The target is methyltransferase type 11 from Pedosphaera parvula.

Target sequence: MTIFSISSKISPFFRRRRVKKFLSTFQPTRETRILDVGGYPLCWRDIPIQSHITLLNTHPLCSYDRSFMTANQEFVQGDGTDLHYEDKSFDIVFSNSVIEHLGTFEKQQAFAREAQRVGRGYWVQTPARECLIEPHYLTPFIHWLSKPVQKRLLRNYTIWGWLQRPSEQTLDSVLAELRLIDRNEFNGMFPQASIWLERMIGLPKSYTAYKVPPATETTASLKKSGALVSNQ

Starting minibinder sequence: MTEAEQLYAALDAYGTNDEGLREYQRFVERLLRRGKISPDAARAATRYGDALVYFPDDQNYQAQAYLRRLERLLNQ

This is the structural model for those sequences.
Amino acid sequence: MTIFSISSKISPFFRRRRVKKFLSTFQPTRETRILDVGGYPLCWRDIPIQSHITLLNTHPLCSYDRSFMTANQEFVQGDGTDLHYEDKSFDIVFSNSVIEHLGTFEKQQAFAREAQRVGRGYWVQTPARECLIEPHYLTPFIHWLSKPVQKRLLRNYTIWGWLQRPSEQTLDSVLAELRLIDRNEFNGMFPQASIWLERMIGLPKSYTAYKVPPATETTASLKKSGALVSNQ
Amino acid sequence: MTEAEQLYAALDAYGTNDEGLREYQRFVERLLRRGKISPDAARAATRYGDALVYFPDDQNYQAQAYLRRLERLLNQ
């Protein structure tokens, strides 16, 4: 059994836990408007919600992905670091495993600012730089080395390089785009968020910054019931 | 049913595990041997399957890049 066979069994477990956490935390309804930055229709196929989902990507949808579009989904081509939406125009800005592919810390900061500007709430997940195994290559320690050293090692001294056989251009693009984020950086990008740390074997695996939208109806409901008038 | 439609059906049907990947790879090889897809399309399809099974993330970033390449090659 290879590390890849093990990874293929473990990754769905973590995905299921993230989906459960998202649903229990946000409790989205049919009226909830979600902007999924970097998402695809298939990612939502097995998630039991009826919310309106705007899928935003820099690339057009392939025919395969388009075939999974549902009536409550729409697709928009756009850039997550420069969103053409008004402040607080979505209930939730959702993004899984996108912010690490933006190339630079400056673009990652721009992404974080736009998610917080456009969303009344947000959910932004990314792999932890502190993880011993780099999750995109399934290779230990490599993400802590300089980019030139990574380039020399990836093609010929990693199983990822042997299986994927990337062209020089592909390798240059992947290395230019991929930047993992550490805890301090992530806290700084989302200073008002709750941070959920996922661990594997006691070590950091993933960070999720999230904020539940201010529940105008829920707040009003709590005020009507007297729940917010305790101990005064 | 076009070659693209057959590949997309196979992607959906075989599952994202080692066994499903082997069946998918055999299907891609059959299409190549029968001249239904180019060698470049077969390579892109193979790498897409490998990325889905061995290097998954929630957005399937690597897999999506190969899927876009595959679609271009099938539409030539």
């Amino acid at each position: 059994m290879t590390i890849f066979s093990i990874s293929s069994k473990i990754s769905p477990f973590f995905r299921r836990r993230r989906v459960k956490k998202f649903l229990s935390t946000f409790q989205p309804t049919r009226e909830t408007r979600i902007l999924d930055v970097g998402g695809y229709p298939l990612c939502w196929r097995d998630i039991p919600i009826q919310s309106h989902i705007t899928l935003l990507n820099t690339h057009p949808l392939c025919s395969y992905d388009r075939s999974f579009m549902t009536a409550n989904q729409e697709f928009v081509q756009g850039d997550g670091t420069d969103l053409h939406y008004e402040d607080k125009s979505f209930d939730i800005v959702f993004s899984n495993s996108v912010i690490e592919h933006l190339g630079t810390f400056e673009k990652q900061q721009a992404f974080a600012r736009e998610a917080q500007r456009v969303g009344r709430g947000y959910w932004v997940q990314t792999p932890a730089r502190e993880c011993l195994i780099e999750p995109h290559y399934l290779t230990p320690f490599i993400h802590w080395l300089s980019k030139p050293v990574q380039k020399r090692l990836l093609r010929n001294y990693t199983i990822w390089g042997w299986l994927q056989r990337p062209s020089e251009q592909t390798l240059d693009s992947v290395l230019a785009e991929l930047r993992l984020i550490d805890r301090n950086e992530f806290n700084g990008m989302f200073p008002q968020a709750s941070i959920w740390l996922e661990r594997m074997i006691g070590l950091p695996k993933s960070y999720t910054a999230y904020k539940v939208p201010p529940a105008t109806e829920t707040t009003a409901s709590l005020k009507k019931s007297g729940a917010l008038v305790s101990n005064q | 049913m076009t070659e693209a439609e057959q590949l997309y059906a196979a992607l959906d049907a075989y599952g994202t595990n080692d066994e499903g990947l082997r069946e998918y790879q055999r299907f891609v090889e059959r299409l190549l041997r029968r001249g239904k897809i180019s060698p470049d399309a077969a390579r892109a399809a193979t790498r897409y399957g490998d990325a889905l099974v061995y290097f998954p993330d929630d957005q399937n970033y690597q897999a999506q890049a190969y899927l876009r390449r595959l679609e271009r090659l099938l539409n030539q």

All structures and outcomes here come from prediction, and no affinity has been measured.

## Candidate 1: Glu71Trp

Per the model, Glu71Trp probably lowers affinity sharply. Glu71, in the binder's fourth helix, lies against target Cys62 and Ser63 and hydrogen-bonds to the backbone and side chain of Ser63. With tryptophan, the binder cannot be placed reliably. A bulky ring is a poor substitute for a carboxylate that accepts hydrogen bonds, which may explain the loss.

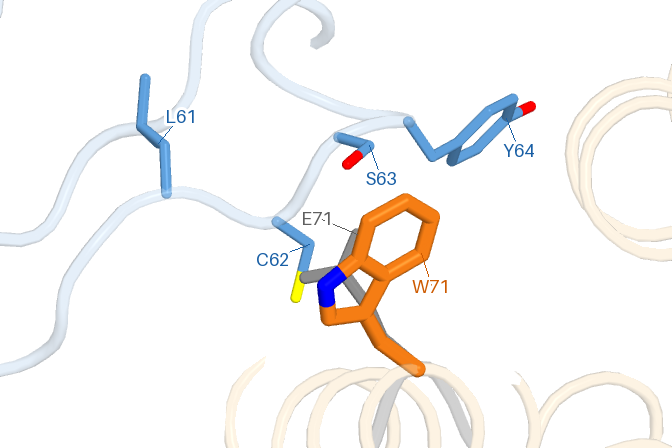
Glu71Trp is laid onto the earlier pose near target Cys62 and Ser63, with the old side chain gray, the new one orange and target residues blue. Here and below, any dashes link polar atoms that lie close in one sampled model; the discussion ignores those that don't recur across predictions.

## Candidate 2: Arg68Ala

Arg68Ala brings a large drop in predicted affinity. Arg68, a turn earlier in the same helix, rests against target His59 and Cys62. The alanine variant has no dependable pose, perhaps because a methyl group cannot reach across that surface.

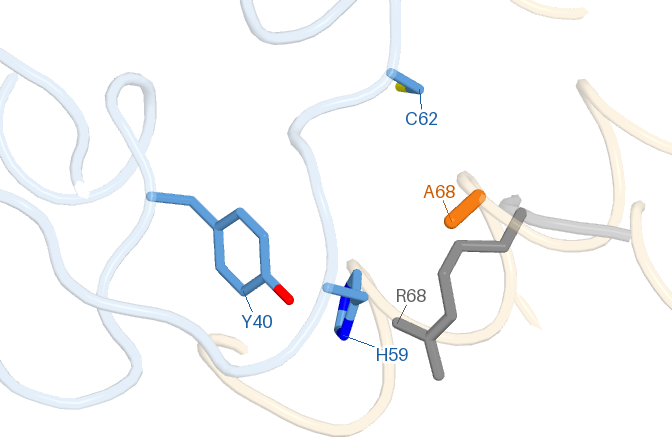
Arg68Ala is shown with target Tyr40, His59 and Cys62.

## Candidate 3: Leu7Ile + Arg47Ser

Versus the working design, still the starting sequence, Leu7Ile + Arg47Ser is predicted to bind better. Position 7, in the first helix, makes no lasting target contact either way. Arg47, in the third, touches target Gln164 and hydrogen-bonds to its backbone, and serine gives this up.

Elsewhere, binder Tyr48 gains packing against target Tyr64, while binder Gln62 loses hydrogen bonds to target His136 and Trp160, and binder Asp58 nears the like-charged target Glu100. These contacts do not clearly explain the gain, and neither mutation can be credited alone. Both enter the working design.

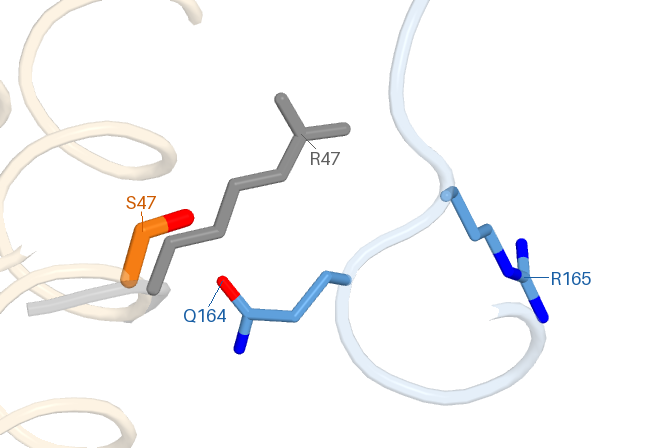
Arg47Ser is shown with target Gln164 and Arg165.

## Candidate 4: Leu11Phe + Arg68Lys

The model suggests that Leu11Phe + Arg68Lys greatly weakens binding. Leu11, in the first helix, sits against target Tyr64, and Arg68 against target His59 and Cys62, but the variant finds no convincing pose. Lysine keeps arginine's charge without its flat guanidinium group, and phenylalanine adds bulk. Either could be responsible.

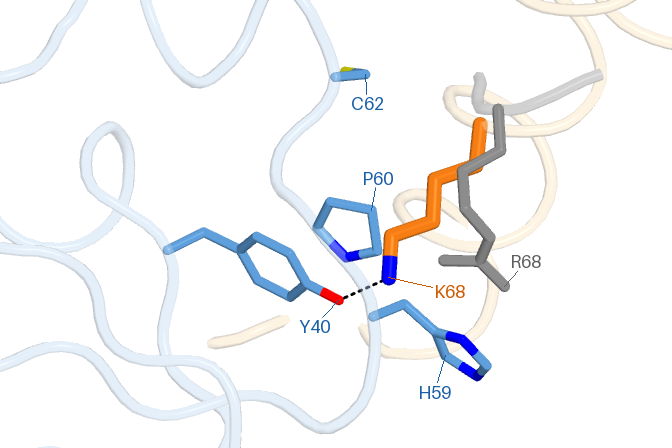
Arg68Lys is shown with target Tyr40, His59, Pro60 and Cys62.

## Candidate 5: Asn60Lys

With Asn60Lys, predicted affinity rises above that of the working design. Asn60, at the start of the fourth helix, has no persistent partner. Lysine packs against target Tyr40 and Cys43 and hydrogen-bonds to the backbone of target Gly38 and Asn96. It plausibly suits this site because its long carbon chain can lie along side chains while its amine reaches backbone carbonyls.

Binder Pro56 also settles against target Pro12 and Arg15, and binder Ser47 now hydrogen-bonds to target Gln164, although binder Asp18 loses target Ser5 and binder Phe55 loses target His136. Lys60 joins the working design.

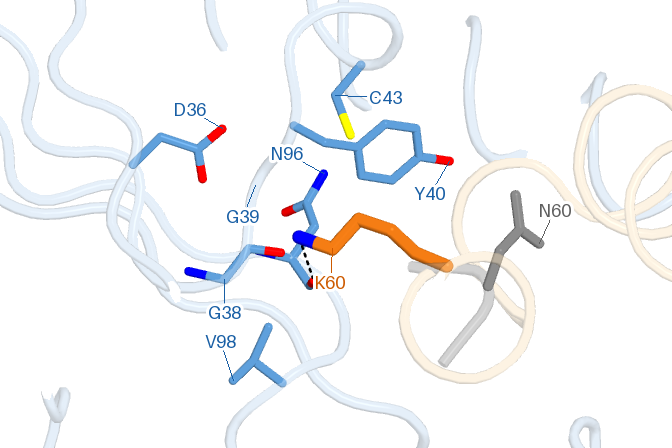
Asn60Lys is shown with target Gly38, Tyr40, Cys43 and Asn96.

## Candidate 6: Ser47Thr + Leu67Tyr

Against the working design, Ser47Thr + Leu67Tyr is expected to bind far worse. Ser47 hydrogen-bonds to target Gln164, and Leu67, in the fourth helix, fits against target Cys62 and Tyr64. The variant's placement is too uncertain to read new contacts. Threonine keeps a hydroxyl, so crowding by tyrosine is a tempting explanation, but the pair cannot establish it.

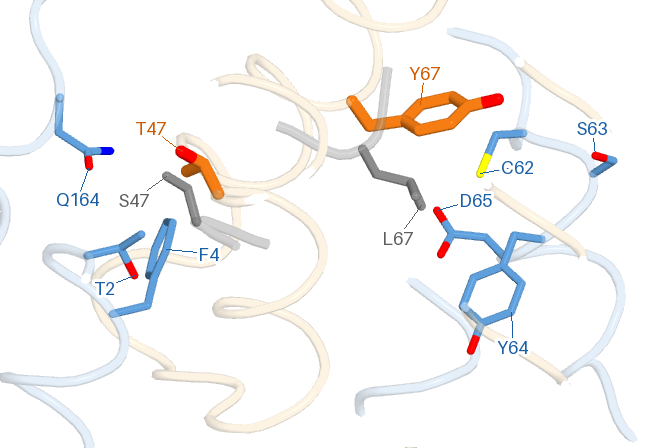
Leu67Tyr and Ser47Thr are shown with target Cys62, Tyr64 and Gln164.

## Candidate 7: Gln64Glu + Leu67Phe

Per the model, Gln64Glu + Leu67Phe probably costs a great deal of affinity. Binder Gln64, in the fourth helix, touches target Tyr40 and hydrogen-bonds to target Asp65. Again no reliable pose emerges. Glutamate would put a negative charge beside that aspartate, and phenylalanine may overfill Leu67's space against target Cys62 and Tyr64.

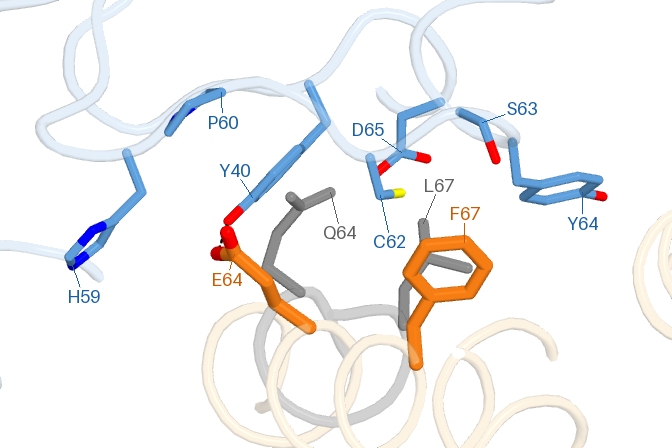
Gln64Glu and Leu67Phe are shown with target Tyr40, Cys62, Tyr64 and Asp65.

## Candidate 8: Lys60Gly + Tyr66Glu

Lys60Gly + Tyr66Glu lowers predicted affinity. Glycine gives up all of Lys60's packing and hydrogen bonding. Tyr66, also in the fourth helix, hydrogen-bonds to target Trp160 and leans on target Gln164, whereas glutamate only grazes Gln164. The binder shifts, and new hydrogen bonds, including one from binder Asp18 to target Ser5, apparently fail to compensate. Both mutations remove contacts, so either may contribute.

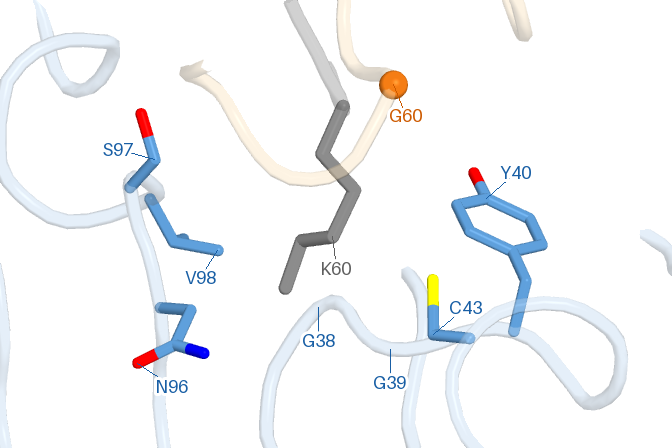
Lys60Gly is shown with target Gly38, Tyr40, Cys43 and Asn96.

## Candidate 9: Phe55Ile

Compared with the working design, Phe55Ile is predicted to bind much more weakly. Phe55, in the loop between the third and fourth helices, nestles against target Phe4 and Leu138. Isoleucine keeps no stable contact, and its neighbors suffer too: binder Pro56 leaves target Pro12 and Arg15, and binder Asp58 loses its hydrogen bond to target Ser11. Being hydrophobic is apparently not enough, and the ring's reach may anchor the loop.

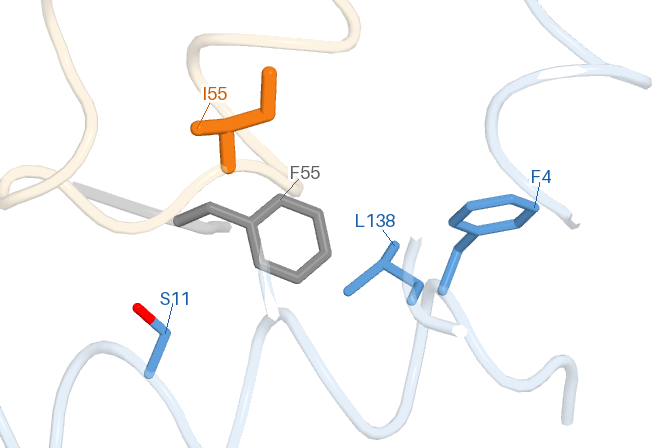
Phe55Ile is shown with target Phe4, Ser11 and Leu138.

## Candidate 10: Arg68Ile

The model indicates that Arg68Ile reduces affinity substantially. Where arginine covers target His59 and Cys62, isoleucine merely brushes Cys62. Farther away, binder Phe55 trades target Phe4 for Leu163, and binder Pro56 loses packing. Together with the alanine and lysine candidates, this suggests that the site favors arginine's length and flat tip, although lysine appears only alongside another mutation.

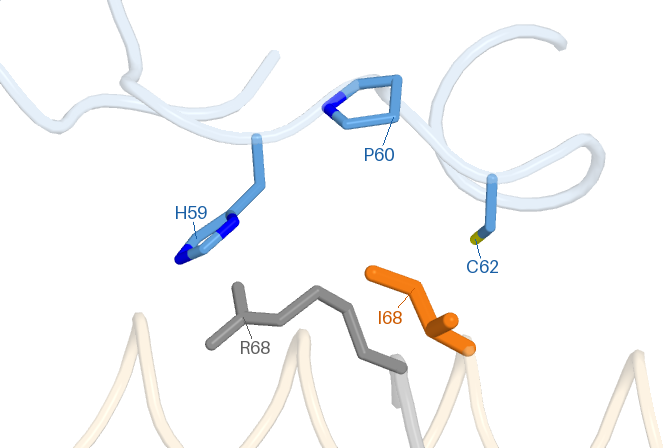
Arg68Ile is shown with target His59, Pro60 and Cys62.

## Candidate 11: Asp12Ser + Lys60Val

For Asp12Ser + Lys60Val, computed affinity falls below the working design's. Asp12, in the first helix, packs against and hydrogen-bonds to target Tyr64, while serine scarcely reaches target Tyr64 and Phe68. Valine preserves Lys60's packing on target Tyr40 and Cys43, but its side chain cannot donate hydrogen bonds. That fits a role for the lysine's amine, though the change at 12 clouds the comparison.

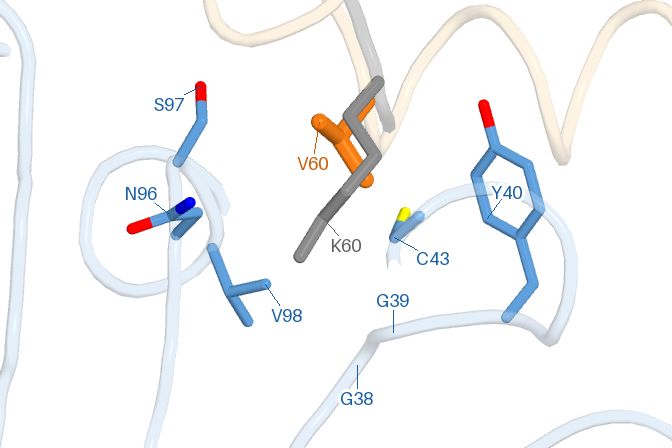
Lys60Val is shown with target Gly38, Tyr40, Cys43 and Asn96.

## Candidate 12: Asp57Gln + Gln62Thr

Versus the working design, Asp57Gln + Gln62Thr is modelled as binding far worse. Asp57, in the binder's loop, forms salt bridges with target Arg15 and Arg18 and hydrogen-bonds to target Asn96 and Ser97. Neutral glutamine still bonds to Ser97 but lies against target Pro135 and His136, without the salt bridges.

Binder Gln62, in the fourth helix, touches target His136 and hydrogen-bonds to its backbone, whereas threonine only skims target Gln164 and Val174. The lost charge pairing is a likely contributor, but it is not isolated here.

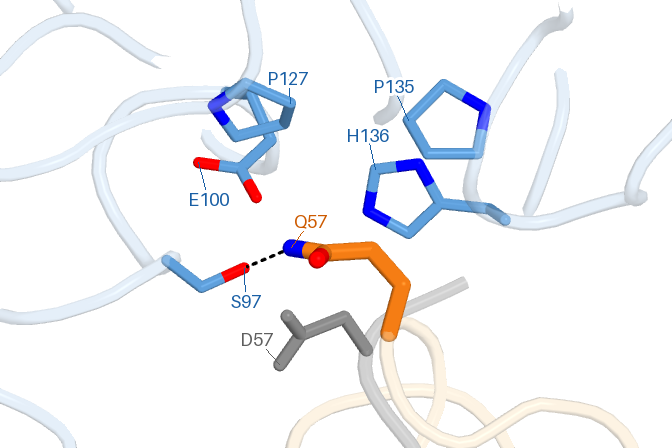
Asp57Gln is shown near target Ser97, Pro135 and His136, with the old binder laid onto the new pose.

## Candidate 13: Ala63Ile + Leu67Ile

Per the model, Ala63Ile + Leu67Ile probably weakens binding severely. Local contacts offer little explanation: binder position 63 hardly meets target Tyr40 before or after, and Ile67 retains leucine's packing on target Cys62 and Tyr64. The losses appear in the loop, at binder Pro56 and Asp57. Isoleucine branches close to the backbone, so these substitutions might disturb how the fourth helix sits.

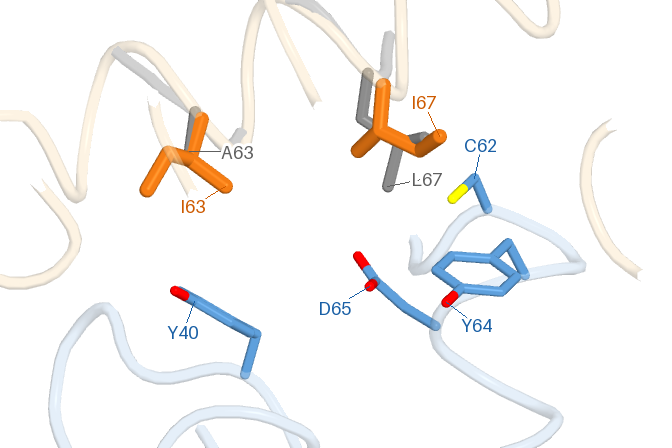
Leu67Ile and Ala63Ile are shown with target Tyr40, Cys62 and Tyr64.

## Candidate 14: Ser47Gln

Ser47Gln decreases predicted affinity relative to the working design. Like serine, glutamine hydrogen-bonds to target Gln164, though now through backbone atoms. Binder Asp50 and Tyr54 gain packing against target Leu163, while binder Phe55 loses target Phe4 and binder Pro56 loses target Pro12 and Arg15. The longer side chain may nudge the third helix at the loop's expense.

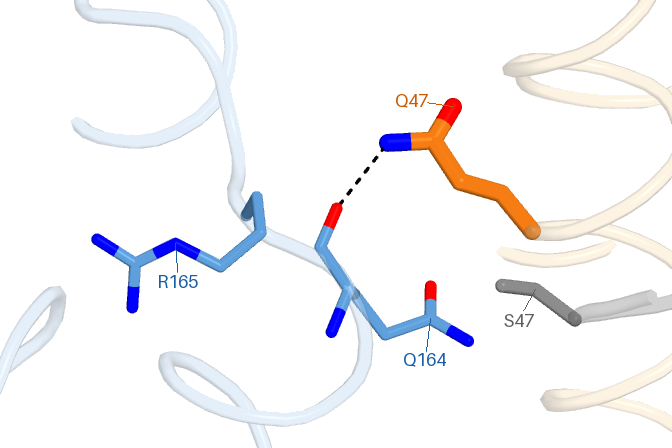
Ser47Gln is shown with target Gln164 and Arg165.

## Candidate 15: Gln62Leu

Next to the working design, Gln62Leu is expected to bind less well. Leucine loses glutamine's packing and hydrogen bond with target His136 and makes only glancing contact with target Val174. Binder Asp57 also stops packing against target Asn96. As threonine misses His136 too, this position seems to need both length and a polar tip.

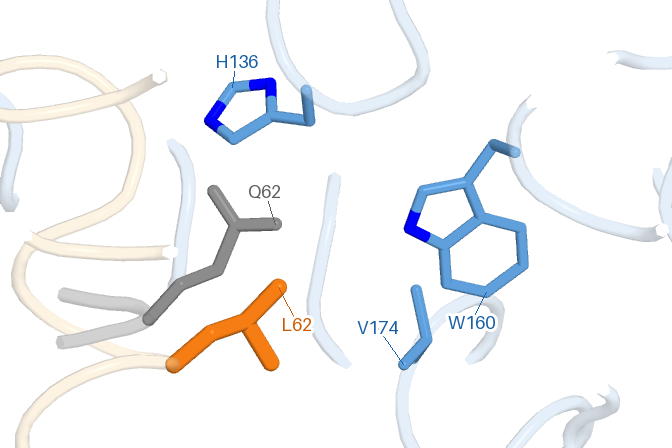
Gln62Leu is shown with target His136, Trp160 and Val174.

## What the predictions favor

The best design overall is candidate 5, which carries Leu7Ile + Arg47Ser + Asn60Lys. It has a confidently modelled interface and is predicted to bind far better than the start.

Final sequence: MTEAEQIYAALDAYGTNDEGLREYQRFVERLLRRGKISPDAARAATSYGDALVYFPDDQKYQAQAYLRRLERLLNQ

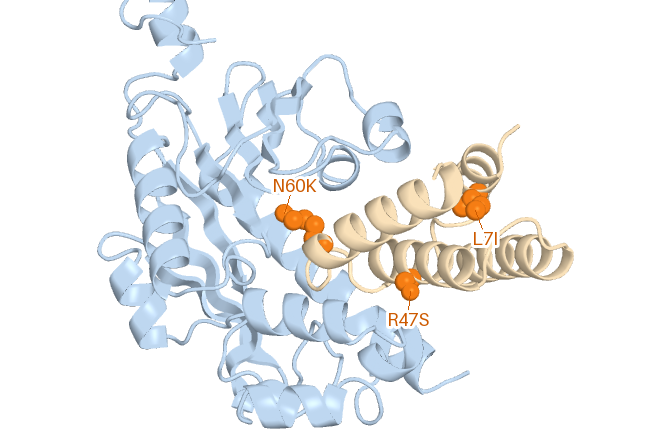
The final complex shows the target in pale blue, the binder in pale orange and the side chains that differ from the start as orange spheres.

The predictions favor a binder whose loop and fourth helix carry the interface. In the loop, they prefer an aromatic ring at 55 against target Phe4 and Leu138. They also support keeping Asp57 facing target Arg15 and Arg18, on evidence from a paired mutation. Pro56 is untested, but its packing often fades in weaker candidates.

In the fourth helix, they favor long side chains with polar ends: Lys60 for the backbone of target Gly38 and Asn96, Gln62 for target His136, Arg68 for target His59 and Cys62, and Glu71 for target Ser63. Leucine at 67 looks the safest fit against target Cys62 and Tyr64, though every alternative comes with a second mutation. In the third helix, small, polar serine is preferred at 47, beside target Gln164.

The predictions argue against replacing those polar ends with hydrophobic groups or shortening side chains that span the interface. More tentatively, they discourage aromatic bulk at 67 and a negative charge beside target Asp65.